# Mutating a nanobody against a GIY-YIG nuclease family protein

The surface covered by this nanobody lay across a strand and neighbouring helices of a GIY-YIG nuclease family protein from Flavobacteriaceae. It presented aromatic rings, charged side chains and exposed backbone groups.

Target sequence: MNFYVYIISNKKMGTIYIGYTNDLKKRMYRHKRGAGSKFASKYNLNLLVYYEKFKFPMPAIKREKQLKKWNRNWKINLINDFNPNWEDLTYFFD

Starting nanobody: EVQLVESGGGLVQPGGSLRLSCAASGFTFDDNDVIHWVRRAPGKGEELVARIYLDPGLTYYADSVKGRFTISADISKNTAYLQMNSLRVEDTAVYYCARSYHGPYSQGPGPSEYHWGQGTLVTVSS

At the outset, the binder's CDR1 formed a salt bridge with target K53, CDR2 covered target Y51, F82 and F92, and CDR3 extended from target Y50 to W74. All structures and effects on binding described here were computed, not measured. Each mutant was compared with its parent, the best design so far, and its mutations were kept only if it became the new parent.

## 1. S106→G

The S106→G mutant was predicted to bind about as well as the parent. Serine's backbone hydrogen bond to target Q66 disappeared, and glycine only grazed target R63 and W70. Binder Y105 and P109 also lost contacts with target R63 and W74, respectively, suggesting that these interactions contributed little.

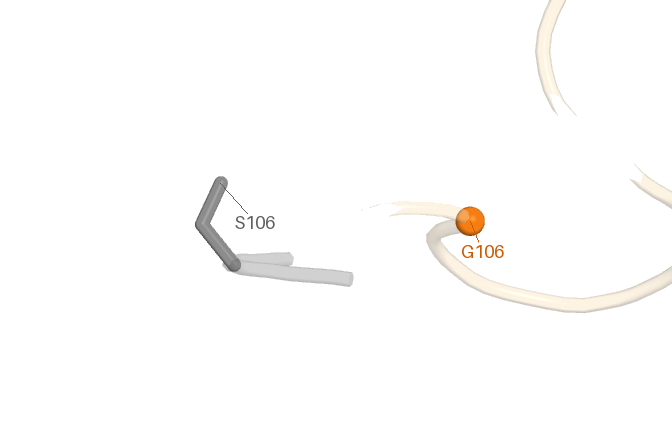
S106→G, with the old binder overlaid on the new pose, the old residue gray and the new orange; target residues, blue in close-ups, are too distant to appear. Here and below, any dashes link polar atoms that lie close in one sampled model; the text counts only contacts that most of the models share.

## 2. R51→Y and G108→F

With R51→Y and G108→F, predicted affinity was far lower. Binder R51 had hydrogen-bonded to the backbone of target D81, while G108 had brushed target W70 and W74. The mutant could not be placed reliably, so losing that bond and crowding the loop both remained possible causes.

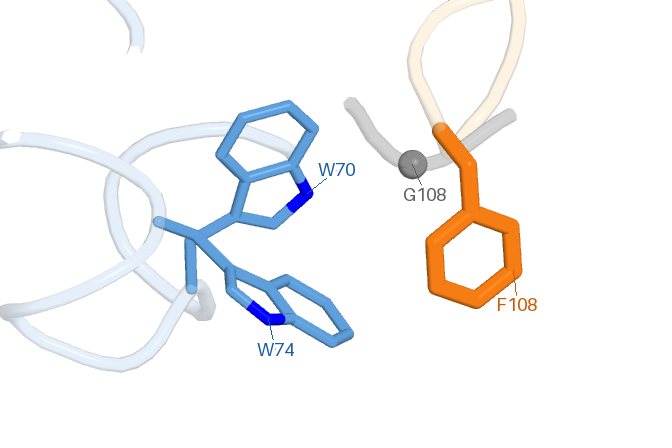
G108→F beside target W70 and W74.

## 3. P56→Y and G108→A

Together, P56→Y and G108→A seemed to hurt modelled binding. Proline had rested against target Y51 and F92, and no dependable pose showed what replaced those contacts. Tyrosine may have been too bulky, although its effect could not be separated from alanine's.

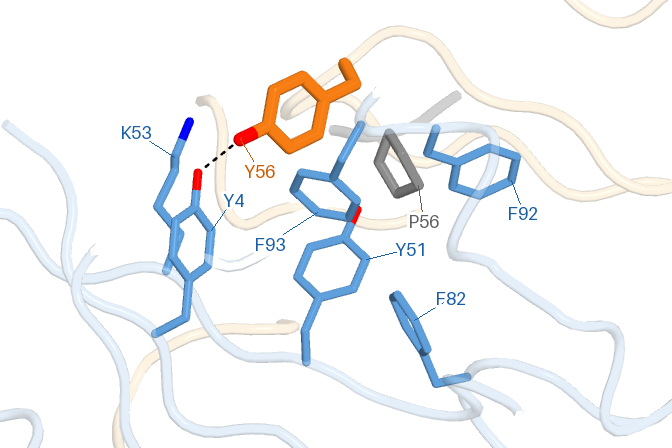
P56→Y among target residues including Y51, F82, F92 and F93.

## 4. Y53→F

With Y53→F, the binder was predicted to hold the target about as firmly. Removing the hydroxyl eliminated a hydrogen bond to the backbone of target D81, but the ring still lay against target F82. The ring therefore appeared to matter more than the bond.

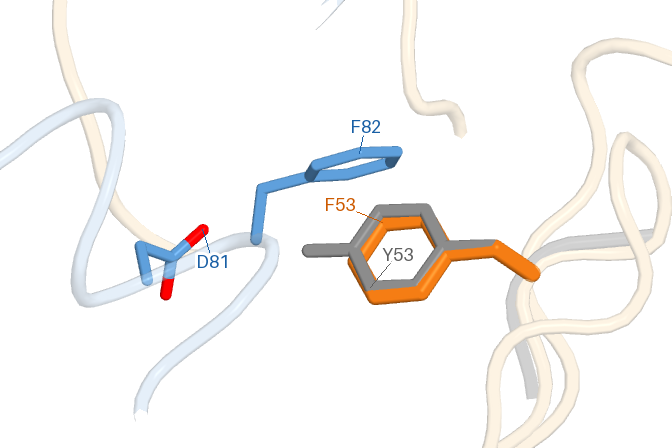
Y53→F beside target D81 and F82.

## 5. P56→I

The P56→I mutant was predicted to bind better and became the parent. Isoleucine preserved the packing against target Y51 and F92 and also reached F93, probably filling this aromatic patch more fully. Nearby, binder R51 gained a hydrogen bond to the backbone of target F82, while binder Y53 traded its bond to target D81 for packing against target Y51.

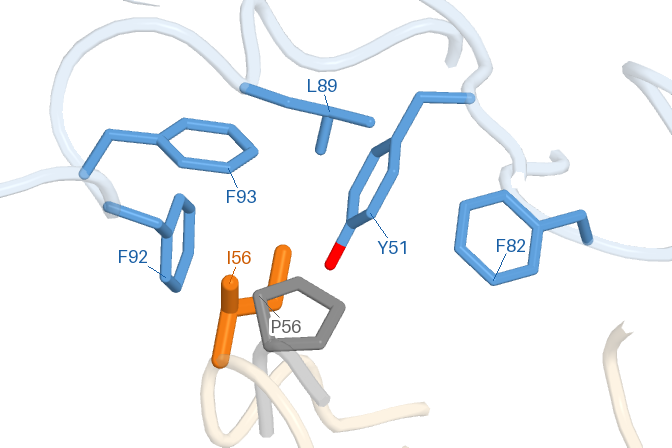
P56→I with target Y51, F82, L89, F92 and F93.

## 6. D55→V and H102→I

Computed affinity fell sharply with D55→V and H102→I. Aspartate had made a salt bridge with target K53 and a hydrogen bond to target Y51. Histidine had contacted target Y50 and F82 and bonded to the backbone of target Y51. Hydrocarbon side chains cannot supply those polar interactions, but no reliable pose emerged, and neither mutation was tested alone.

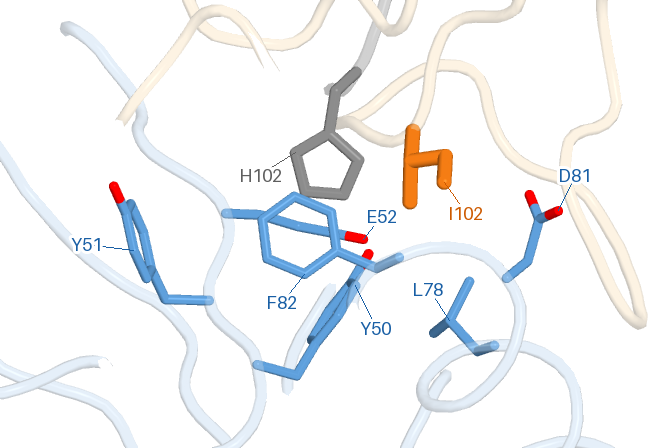
H102→I among target residues including Y50, Y51 and F82.

## 7. I56→W and H102→M

The pair I56→W and H102→M appeared to hurt predicted binding severely, leaving the pose uncertain. Tryptophan may have overfilled isoleucine's place against target Y51, F92 and F93. Alternatively, methionine may have been a poor substitute for histidine's combination of ring packing and hydrogen bonding.

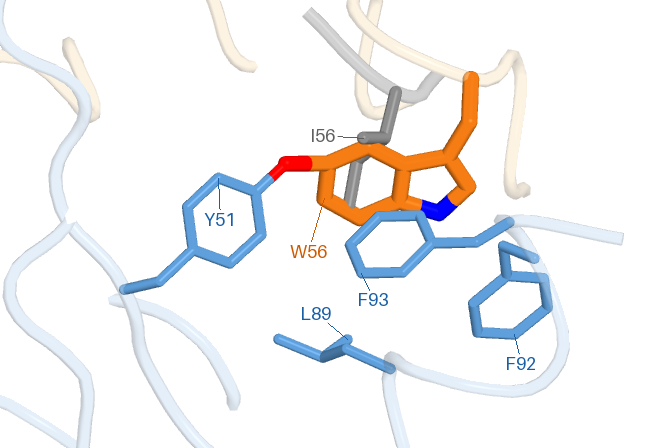
I56→W with target Y51, L89, F92 and F93.

## 8. N32→Y and P104→R

Carrying N32→Y and P104→R, the binder was expected to hold the target far less firmly. Asparagine had only skimmed target K53, whereas proline had packed against target F54. Replacing that rigid ring with a flexible, charged chain was a plausible cause, but the mutant lacked a trustworthy pose and tyrosine could also have contributed.

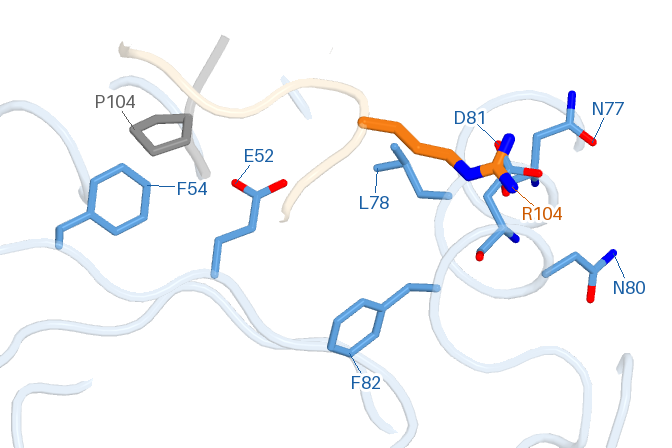
P104→R overlaid on the earlier design's pose, with target residues including E52, F54, D81 and F82.

## 9. S106→G

On the parent containing I56, the S106→G mutant was predicted to bind worse. Neither serine nor glycine made a steady target contact, so local contacts did not explain the result. Elsewhere, the contacts that binder R51, Y53 and D55 had gained in mutant 5 disappeared, suggesting an indirect effect.

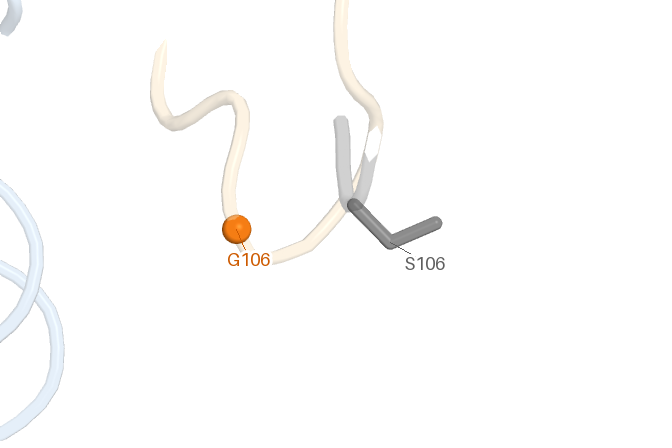
S106→G, with the old binder overlaid on the new pose and no target residue near enough to draw.

## 10. S106→G and G110→K

Predicted affinity was higher with S106→G and G110→K, and this mutant became the parent. Binder position 106, previously without a steady contact, now formed a backbone hydrogen bond to target E52. Binder Y105 did likewise and packed against target F54 and R63.

Lysine made no steady contact, yet it was the only difference from mutant 9. It may have favored a loop conformation that glycine permitted.

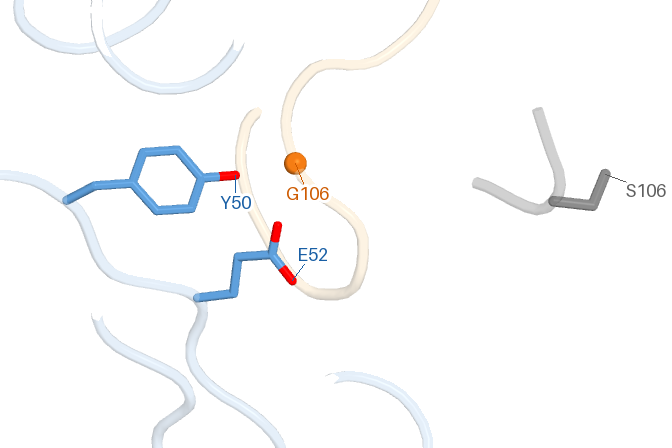
S106→G near target Y50 and E52, with the old binder overlaid on the new pose.

## 11. P104→R and Q107→D

Combining P104→R with Q107→D seemed very damaging to modelled binding. Proline had leaned on target F54, and glutamine had lightly touched target D81. With no credible pose for the mutant, contacts could not apportion the loss.

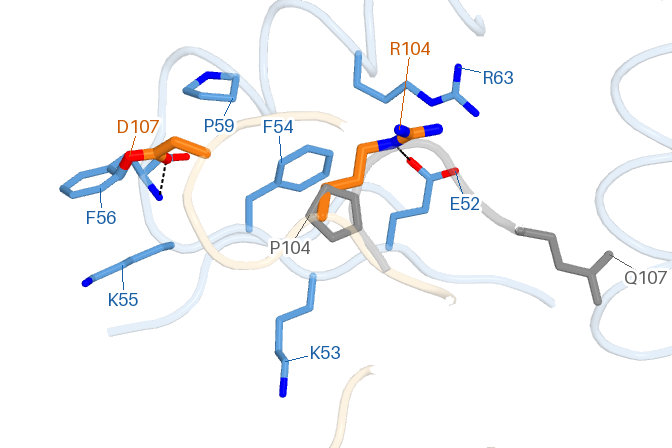
P104→R and Q107→D with target residues including E52, F54 and R63.

## 12. Y53→H and P104→R

With Y53→H and P104→R, the binder's predicted hold was far weaker. Histidine kept tyrosine's contact with target F82 but not with Y51. Arginine gave up proline's packing against target F54, and binder Y105 and G106 lost their bonds to target E52. All three mutants containing R104 had fared badly, casting suspicion on it without isolating it.

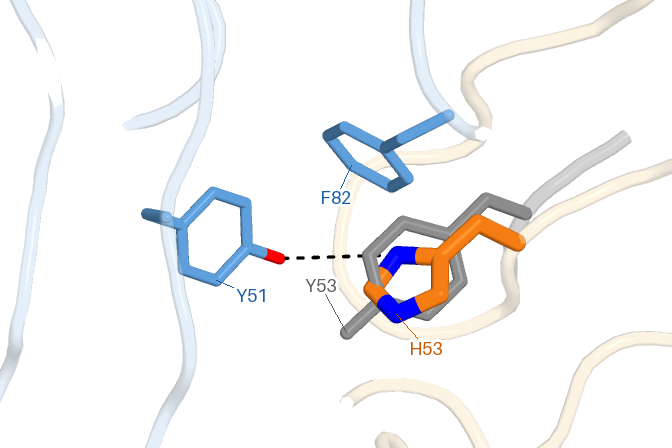
Y53→H beside target Y51 and F82.

## 13. Q107→D

The Q107→D mutant was predicted to bind far worse. Glutamine had grazed target D81, whereas aspartate grazed target R63 and W70. Both backbone bonds to target E52 vanished, as did binder Y105's packing against target F54. A residue with little direct contact had apparently rearranged its loop.

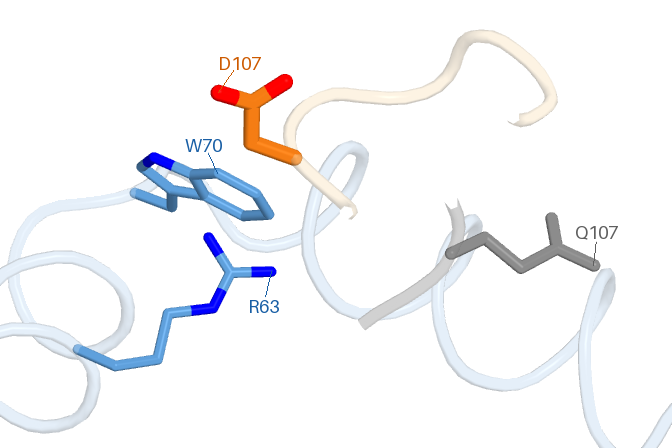
Q107→D near target R63 and W70, with the old binder overlaid on the new pose.

## 14. T59→P

Computed affinity was similar after T59→P, and the parent was retained. Threonine had brushed target E87, while proline packed against target F92. Binder I56 and Y105 also gained contacts, showing that additional contacts need not improve a prediction.

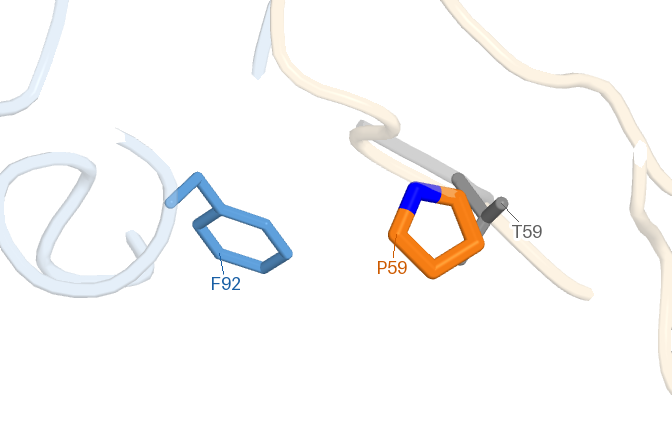
T59→P beside target F92.

## 15. Y105→G and Q107→D

Together, Y105→G and Q107→D seemed to help predicted binding, and both were carried forward. Glycine surrendered tyrosine's packing against target F54 and R63, but kept the backbone bond to target E52 and added one to R63. Aspartate only skimmed target D81 and F82.

Because Q107→D alone had fared badly on the same parent, Y105→G accounted for the reversal. Its flexibility perhaps let the loop accommodate aspartate while staying bonded to the target.

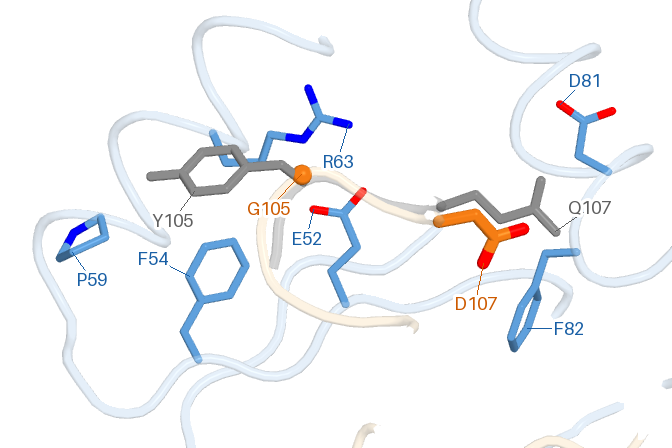
Y105→G and Q107→D with target residues including E52, F54, R63 and D81.

## 16. T59→V and G103→E

With T59→V and G103→E, the modelled binder held the target much less firmly. Valine, like threonine, scarcely touched target E87. Glutamate lost glycine's light contact with target E52 and K53, while binder H102 lost its packing on target Y50 and its bond to target Y51. Binder G106 also released target E52. These losses pointed tentatively to bulk or charge at position 103.

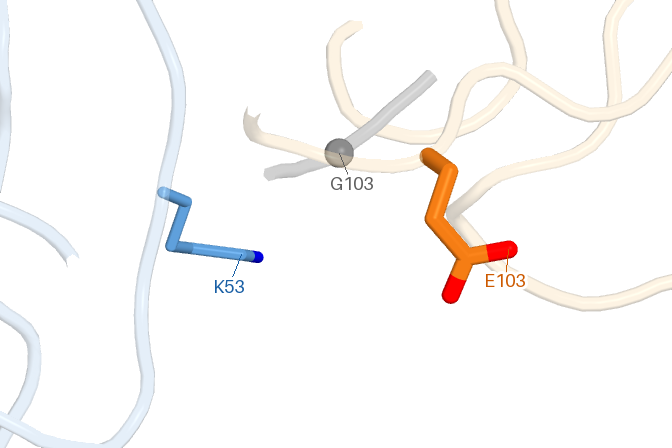
G103→E beside target K53.

## 17. I56→P and G106→S

The mutant carrying the reversions I56→P and G106→S was predicted to bind far worse. Proline no longer reached target F93, serine lacked glycine's bond to target E52, and binder G105 lost both backbone bonds. New contacts with target D81 evidently did not compensate, although each reversion's share was unknown.

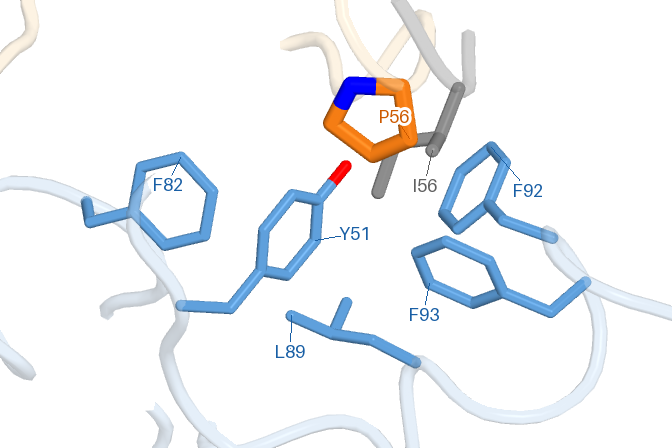
I56→P with target Y51, F82, L89, F92 and F93.

## 18. P104→W and D107→L

Expected affinity was far lower with P104→W and D107→L. Proline had packed against target F54, and aspartate had lain near target D81 and F82. The larger hydrophobic residues may have distorted the loop, but the pose was too uncertain to tell.

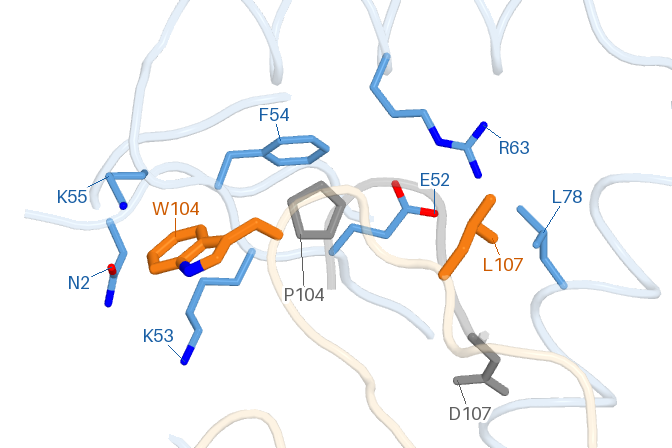
P104→W and D107→L with target residues including E52, F54, R63 and L78.

## What the target wants from a binder

Mutant 15 was the best overall, carrying P56→I, Y105→G, S106→G, Q107→D and G110→K. Its interface was confidently modelled, and its predicted binding was far better than the starting nanobody's.

Final sequence: EVQLVESGGGLVQPGGSLRLSCAASGFTFDDNDVIHWVRRAPGKGEELVARIYLDIGLTYYADSVKGRFTISADISKNTAYLQMNSLRVEDTAVYYCARSYHGPGGDGPKPSEYHWGQGTLVTVSS

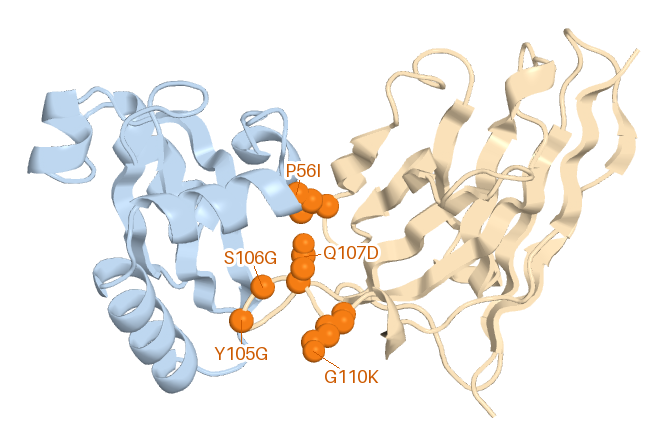
The final complex, with the target pale blue, the binder pale orange and side chains that differ from the start as orange spheres.

The predictions favored hydrophobic coverage of the target's aromatic patch: a branched aliphatic residue at binder position 56 against target Y51, F92 and F93, with binder L58 alongside, and tyrosine or phenylalanine at binder position 53 against target F82. The best design also retained polar anchors, with binder D31 and D55 paired to target K53, and binder R51 and H102 bonded to the target backbone.

In CDR3, the predictions favored small residues around P104, which rested on target F54. Binder G105 and G106 offered their backbones to target E52, and G105 also to target R63. Context mattered, since G106 was favored only alongside K110, and D107 only alongside G105. The predictions discouraged large aromatics at binder position 56, bulky or charged residues at 103 and 104, and removal of the polar anchors at 51, 55 and 102, although these warnings all came from paired mutations.